# Designing a nanobody against a transglutaminase-like enzyme

The target, a transglutaminase-like enzyme from Eggerthellaceae: MDIDFAKKKERRVFNNVKLLIRTYGPENARRIRLRVLEFNTARFLADIPETPPPRRHKLTNRKEEYAVDVKHPFRLVFTPDPASPKSADGAYDISEVTGIIILRVEDYHGN

The starting nanobody, numbered sequentially like the target: QVQLVESGGGLVQPGRSLRLSCAASGYSLLYRTLAWYRQAPGKQRELVASITYDEETNYADSVKGRFTISRDNGKNTVYLQMNSLKPEDTAVYYCNVWDTDYWGQGTQVTVSS

Here is the predicted structure of the unmutated complex.
Amino acid sequence: MDIDFAKKKERRVFNNVKLLIRTYGPENARRIRLRVLEFNTARFLADIPETPPPRRHKLTNRKEEYAVDVKHPFRLVFTPDPASPKSADGAYDISEVTGIIILRVEDYHGN
Amino acid sequence: QVQLVESGGGLVQPGRSLRLSCAASGYSLLYRTLAWYRQAPGKQRELVASITYDEETNYADSVKGRFTISRDNGKNTVYLQMNSLKPEDTAVYYCNVWDTDYWGQGTQVTVSS
Repeated sequence: MDIDFAKKKERRVFNNVKLLIRTYGPENARRIRLRVLEFNTARFLADIPETPPPRRHKLTNRKEEYAVDVKHPFRLVFTPDPASPKSADGAYDISEVTGIIILRVEDYHGN
Repeated sequence: QVQLVESGGGLVQPGRSLRLSCAASGYSLLYRTLAWYRQAPGKQRELVASITYDEETNYADSVKGRFTISRDNGKNTVYLQMNSLKPEDTAVYYCNVWDTDYWGQGTQVTVSS
């Protein structure tokens, strides 16, 4: 899938392994790189497993935001590219989503 | 067909206020970092303010406490509220979507007595 970033800081950090380690620590950096490789390899968002290790899931209190696991309690939050196809009810058809925007890394309390 | 259209510039006296708007068409500003830049004659373009999708703001030191950047995602628009204007704020003001070549045409702000 095509990967974009909402913030210039996250783009810079994700594209530099030393910065990634310094920002998130070595274990989170390793897991983030695995999740990004899975995003790059997948054709559609639906191809990212809902089972561990990624455990793709939709956030309950935020429309159209999704997460995958990194080092507990942290998660990598992203959204479908706003240009992605939608079904008749206005929700994204994740079987047709080919691009995503990485929003942030957060803990389960939003930190 | 991406267009960014700035408005709200003009000639004002020192100490007055202006509000700039930048409306986007053909491109969604949702989940993007938006910025205002300015360029005075004979100077380099400088960052004035930026706002992230989750409304984290950053300001140039020269405008802190006087300028406020905001966004309305429903209107696909970014704003710059400029209070306590000084002659040094005289410039062409541009809106920009970070990490893109999308720029507005600019709007002139002139502060003089």

All structures and binding effects here are model predictions, so experiments might show something different.

1. Is tryptophan in place of the binder's Tyr53 positive, negative or null for predicted affinity? Negative, most likely. The model cannot place either the starting design or this mutant reliably on the target, so no contacts explain why the larger ring in CDR2 fares worse. The starting design remains the reference, the best so far, on which the next mutant is built.

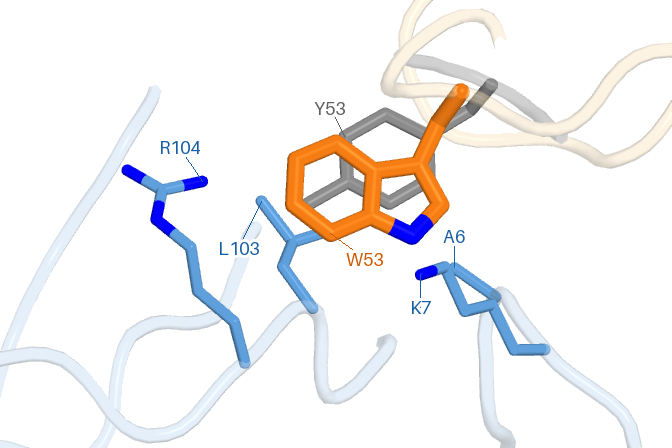
Tryptophan in place of Tyr53 near the target's Ala6, Lys7, Leu103 and Arg104, with the old side chain gray, the new one orange and target residues blue. Throughout, dashed lines are the polar contacts of just the one model drawn; the description keeps to bonds found in a majority of the models.

2. How does binding shift, if at all, with glutamate in place of Ser28? It is predicted to shift sharply upward. The binder now has a well-defined pose, in which this CDR1 glutamate forms salt bridges with the target's Lys63 and Lys86, both in loops. Serine is short and neutral, whereas a carboxylate can pair with these lysines and probably anchors CDR1. This mutant becomes the reference.

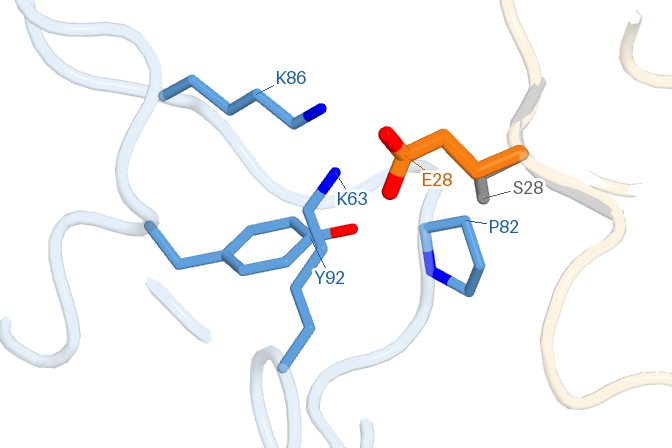
Glutamate in place of Ser28, with the old binder laid onto the new pose beside target residues Lys63, Pro82, Lys86 and Tyr92.

3. With arginine in place of Asp99, would the binder hold the target more firmly? Yes, more firmly, the model predicts. In CDR3, the aspartate paired with the target's Arg11 but lay near the like charge of its Asp4. Arginine reverses this, pairing with Asp4 and sitting near Arg11, and its long side chain also rests against both. Elsewhere, the binder's Asp54 gains contact with the target's Lys7, and its Trp98 with Ala6. Since each version has one attraction and one repulsion, the added packing may explain the gain. Arg99 joins the reference.

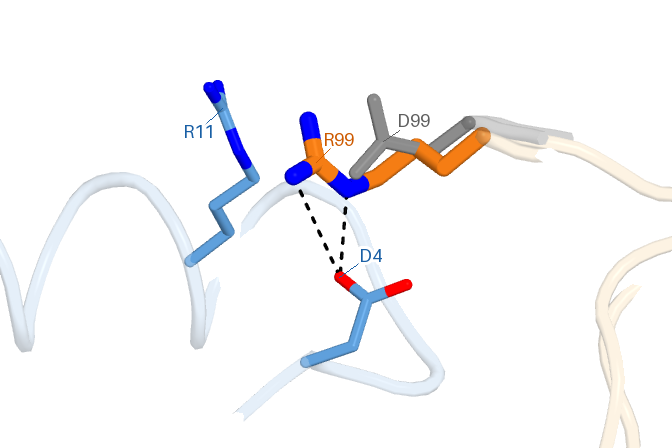
Arginine in place of Asp99, beside the target's Asp4 and Arg11.

4. Does a mutant with arginine in place of Tyr27 and tryptophan in place of Tyr31 gain or lose affinity? It is predicted to lose a great deal, and no dependable pose remains. In the reference, these CDR1 tyrosines cover separate patches. Tyr27 lies against the target's Pro82 and Ala83, while Tyr31 lies on Glu65, Thr79 and Leu103 and hydrogen bonds to Glu65 and the Lys63 backbone. Added charge at the first patch or added bulk at the second could be responsible. Neither replacement is kept.

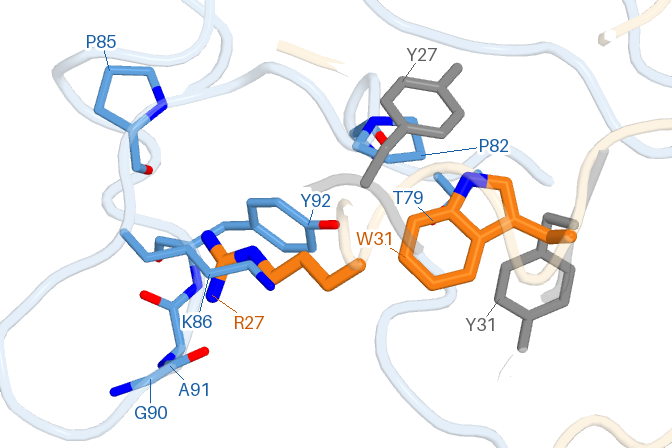
Arginine in place of Tyr27 and tryptophan in place of Tyr31, laid onto the earlier pose, with target residues including Thr79, Pro82, Lys86 and Tyr92.

5. How would you rate histidine in place of Tyr31 together with leucine in place of Glu55? Positive for predicted affinity, most likely. Histidine keeps tyrosine's packing on the target's Glu65, Thr79 and Leu103, all in strands, and its hydrogen bond to Glu65. It trades the bond to the Lys63 backbone for one to Thr79, so a compact polar ring appears to suit this patch. Position 55, in CDR2, has no lasting target contact before or after. The replacements came together, so neither can take the credit alone, and both enter the reference.

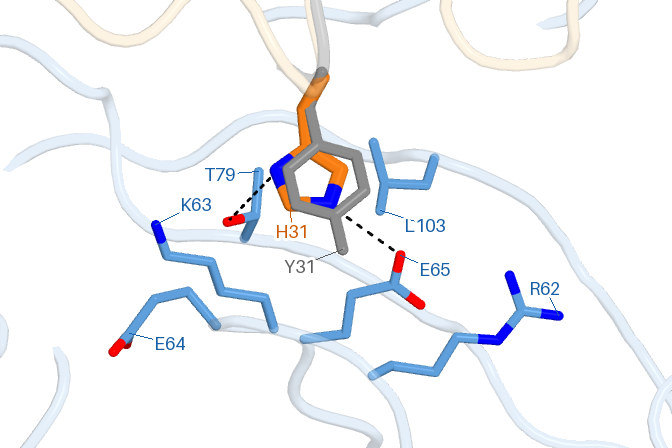
Histidine in place of Tyr31, among target residues including Lys63, Glu65, Thr79 and Leu103.

6. Which way does binding move with aspartate in place of Arg99? Steeply downward, in the prediction. Restoring the original residue removes arginine's salt bridge to the target's Asp4 and its packing on Asp4 and Arg11, and the model no longer settles on a pose. An earlier reference docked with Asp99, so the size of this loss may depend on the replacements made since. Arg99 stays.

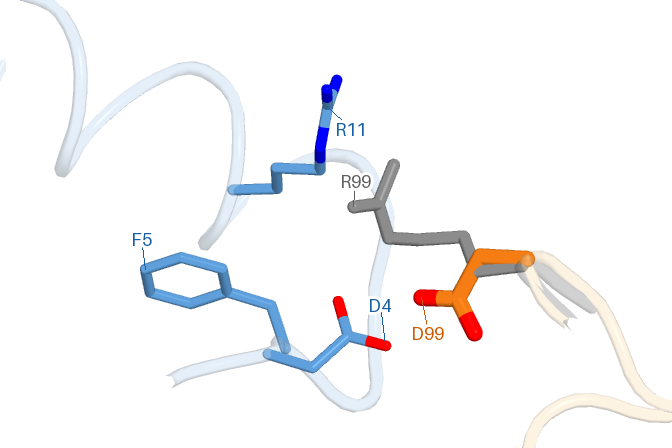
Aspartate in place of Arg99, laid onto the earlier pose beside the target's Asp4, Phe5 and Arg11.

7. Would phenylalanine in place of Trp98 give a firmer hold? No, the modelled hold is far weaker, and the pose becomes uncertain. This CDR3 tryptophan spreads across the target's Ala6, Lys7 and Lys8, where a loop meets a helix. Lysines have long hydrocarbon stems on which a broad ring can rest, and phenylalanine's single ring may cover too little of them. The reference keeps Trp98.

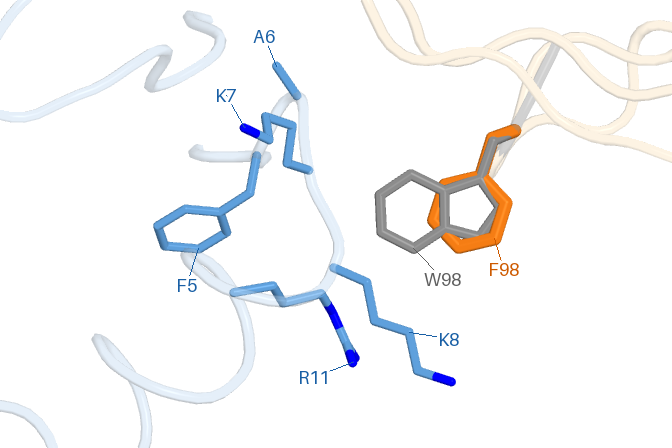
Phenylalanine in place of Trp98, laid onto the earlier pose along the target's Phe5, Ala6, Lys7, Lys8 and Arg11.

8. Is affinity gained or lost with tyrosine in place of His31 and aspartate in place of Arg99? Much of the predicted affinity is lost, although this mutant still docks. Tyr31 recovers its bond to the target's Lys63 backbone but lacks the one to Thr79. Asp99 again pairs with Arg11 while lying near Asp4, and the binder's Asp54 stops packing on the target's Lys7. Asp99 alone already did badly, and restoring tyrosine does not make up for it. The reference is unchanged.

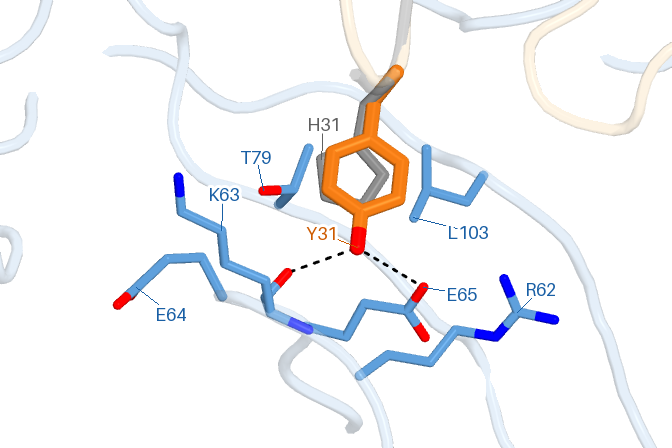
Tyrosine in place of His31, one of this mutant's two replacements, near the target's Lys63, Glu65, Thr79 and Leu103.

9. Should leucine in place of Glu28 count as positive, negative or null for affinity? Strongly negative, the model suggests, and it finds no reliable pose. In the current reference, Glu28 forms a salt bridge with the target's Lys63. Leucine is roughly as large but uncharged, which points to the charge as the useful feature. Glu28 is retained.

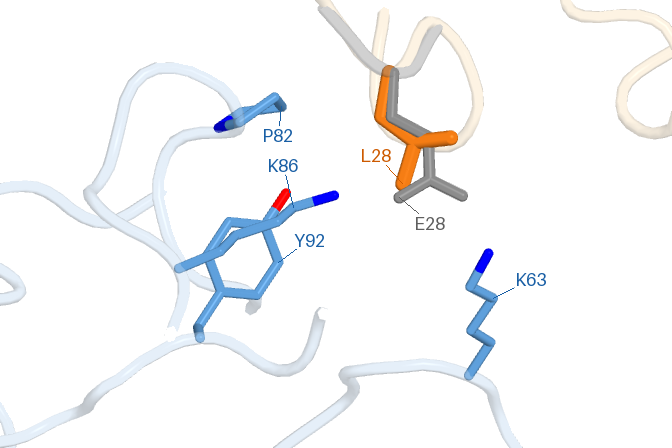
Leucine in place of Glu28, laid onto the earlier pose near the target's Lys63, Pro82, Lys86 and Tyr92.

10. What happens to binding with threonine in place of Tyr53? Predicted binding falls a long way, leaving the binder without a clear placement. Tyr53 lies against the target's Ala6, Lys7 and Leu103 and hydrogen bonds to the Leu103 backbone. Threonine also has a hydroxyl, but is probably too short to reach that backbone or fill the space. Tyr53 stays.

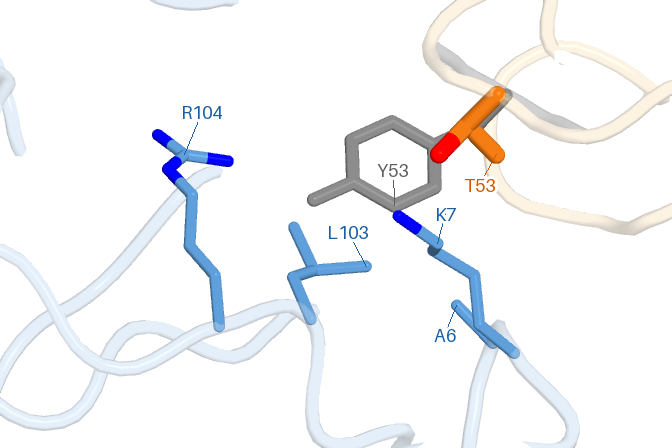
Threonine in place of Tyr53, laid onto the earlier pose near the target's Ala6, Lys7, Leu103 and Arg104.

11. Would the binder grip more firmly with lysine in place of Leu30? No, much less firmly by prediction, with no settled pose. Leu30, in CDR1, rests against the target's Lys63, a contact that suits a nonpolar side chain. Lysine would bring a positive charge beside another, and might also disturb the pairing of the binder's Glu28 with Lys63. The reference keeps Leu30.

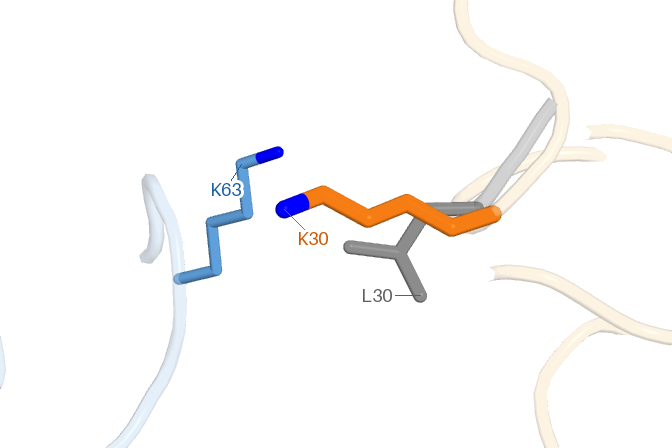
Lysine in place of Leu30, laid onto the earlier pose next to the target's Lys63.

12. Does aspartate in place of Trp98 gain or lose affinity? It loses heavily in the model, and the pose is no longer trustworthy. An acid might seem a natural partner for the target's Lys7 and Lys8, but aspartate offers little surface to replace tryptophan's packing on them and on Ala6. Together with the phenylalanine result, this suggests that the position needs breadth. Trp98 remains.

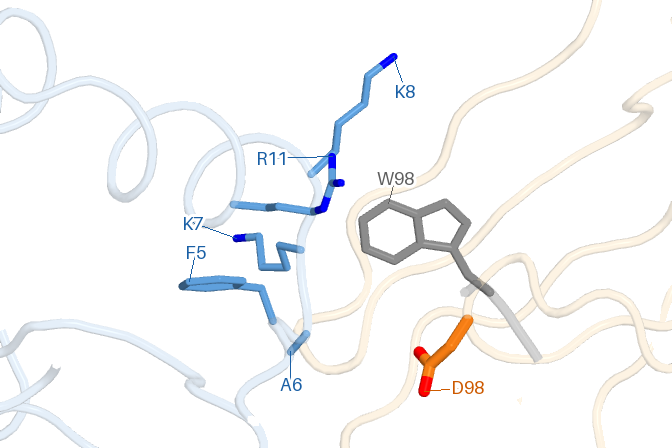
Aspartate in place of Trp98, laid onto the earlier pose along the target's Phe5, Ala6, Lys7, Lys8 and Arg11.

13. How does lysine in place of Arg32 rate for affinity? Very negative, going by the prediction, which yields no convincing pose. Arg32, in CDR1, forms a salt bridge with the target's Asp4 and lies against Ile101, both in strands. Lysine keeps the charge, so arginine's longer reach and flat guanidinium group are probably what let it make both contacts. Arg32 is kept.

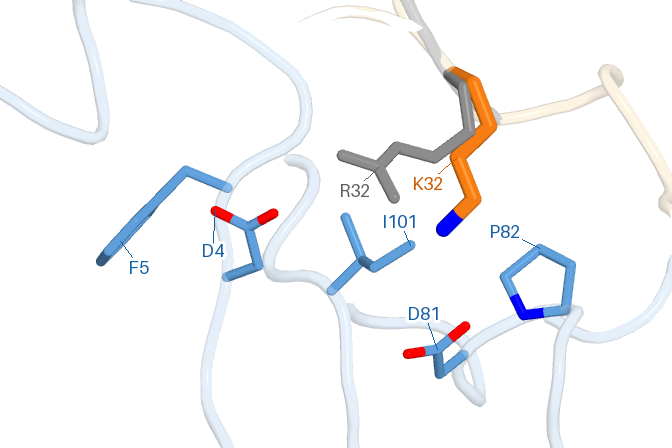
Lysine in place of Arg32, laid onto the earlier pose among the target's Asp4, Phe5, Asp81, Pro82 and Ile101.

14. Does binding shift with arginine in place of Tyr27 on its own? It is expected to shift far downward, and the model cannot place the binder reliably. Tyrosine's ring suits the nonpolar Pro82 and Ala83 in a target loop, where a flexible, charged side chain probably fits poorly. This replacement could therefore account for the loss in mutant 4, leaving the effect of Trp31 unknown. Tyr27 stays.

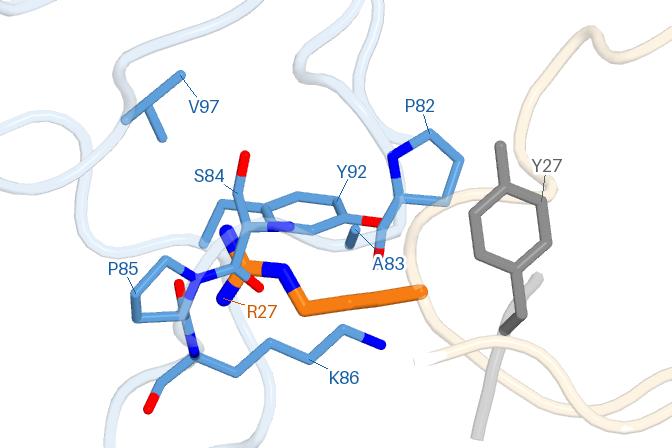
Arginine in place of Tyr27, laid onto the earlier pose near target residues including Pro82, Ala83, Lys86 and Tyr92.

15. Would phenylalanine in place of Glu28 tighten the hold? No, the predicted hold is much looser, and a defined pose is lost. An aromatic ring can sometimes sit against a lysine's charge, but here it does not appear to replace the salt bridge to the target's Lys63. Serine, leucine and phenylalanine all lack the negative charge, and all fare far worse than glutamate, which remains in the reference.

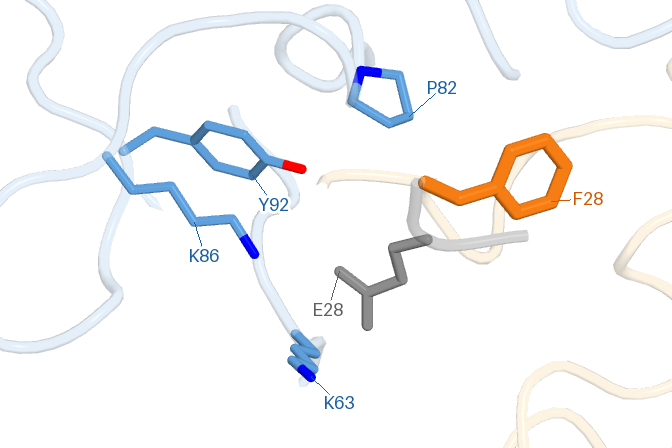
Phenylalanine in place of Glu28, laid onto the earlier pose near the target's Lys63, Pro82, Lys86 and Tyr92.

16. Is leucine in place of Tyr53 a gain or a loss for affinity? A large computed loss, with no dependable pose. Leucine could offer nonpolar contact to the target's Ala6, Lys7 and Leu103, but its side chain cannot hydrogen bond to the Leu103 backbone. Threonine also did poorly, as did tryptophan in the starting design, so tyrosine's particular shape and hydroxyl seem to matter together. The reference stands.

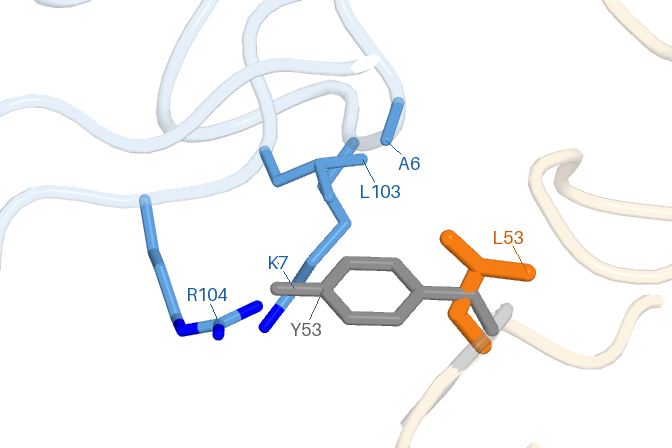
Leucine in place of Tyr53, laid onto the earlier pose near the target's Ala6, Lys7, Leu103 and Arg104.

The best design overall is mutant 5, which carries Glu28, His31, Leu55 and Arg99. It has a confidently modelled interface and is predicted to bind far better than the start.

Its sequence: QVQLVESGGGLVQPGRSLRLSCAASGYELLHRTLAWYRQAPGKQRELVASITYDLETNYADSVKGRFTISRDNGKNTVYLQMNSLKPEDTAVYYCNVWRTDYWGQGTQVTVSS

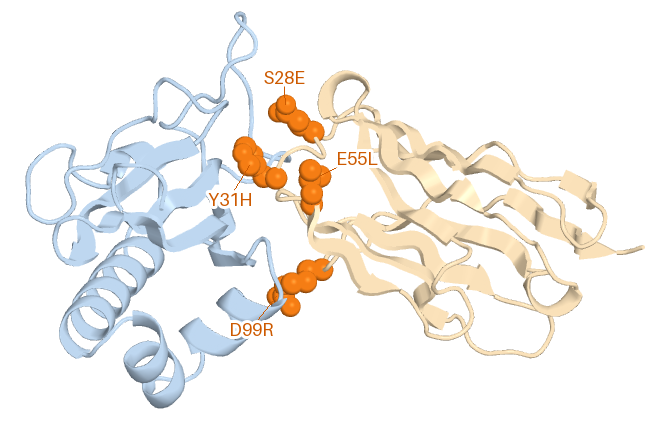
The whole final complex, with the target pale blue, the binder pale orange and the side chains that differ from the start as orange spheres.

For this target, the predictions favor an acid at binder position 28 to pair with Lys63, a nonpolar side chain at 30 to rest against that lysine, and arginines at 32 and 99 to meet Asp4. They also favor rings matched to each target patch: Tyr27 on Pro82 and Ala83, Tyr53 on Ala6, Lys7 and Leu103, and Trp98 across Ala6 to Lys8. Histidine at 31 fits the target's Glu65 and Thr79, though its benefit was never separated from that of Leu55. The binder's Asp54 and Glu56 add salt bridges to the target's Lys7, but neither was varied.

The predictions argue against neutral residues at binder position 28, positive charge at 27 or 30, aspartate at 99, and smaller side chains at 53 or 98. Even lysine at 32 and phenylalanine at 98 fare badly, so shape appears to count as much as chemical class.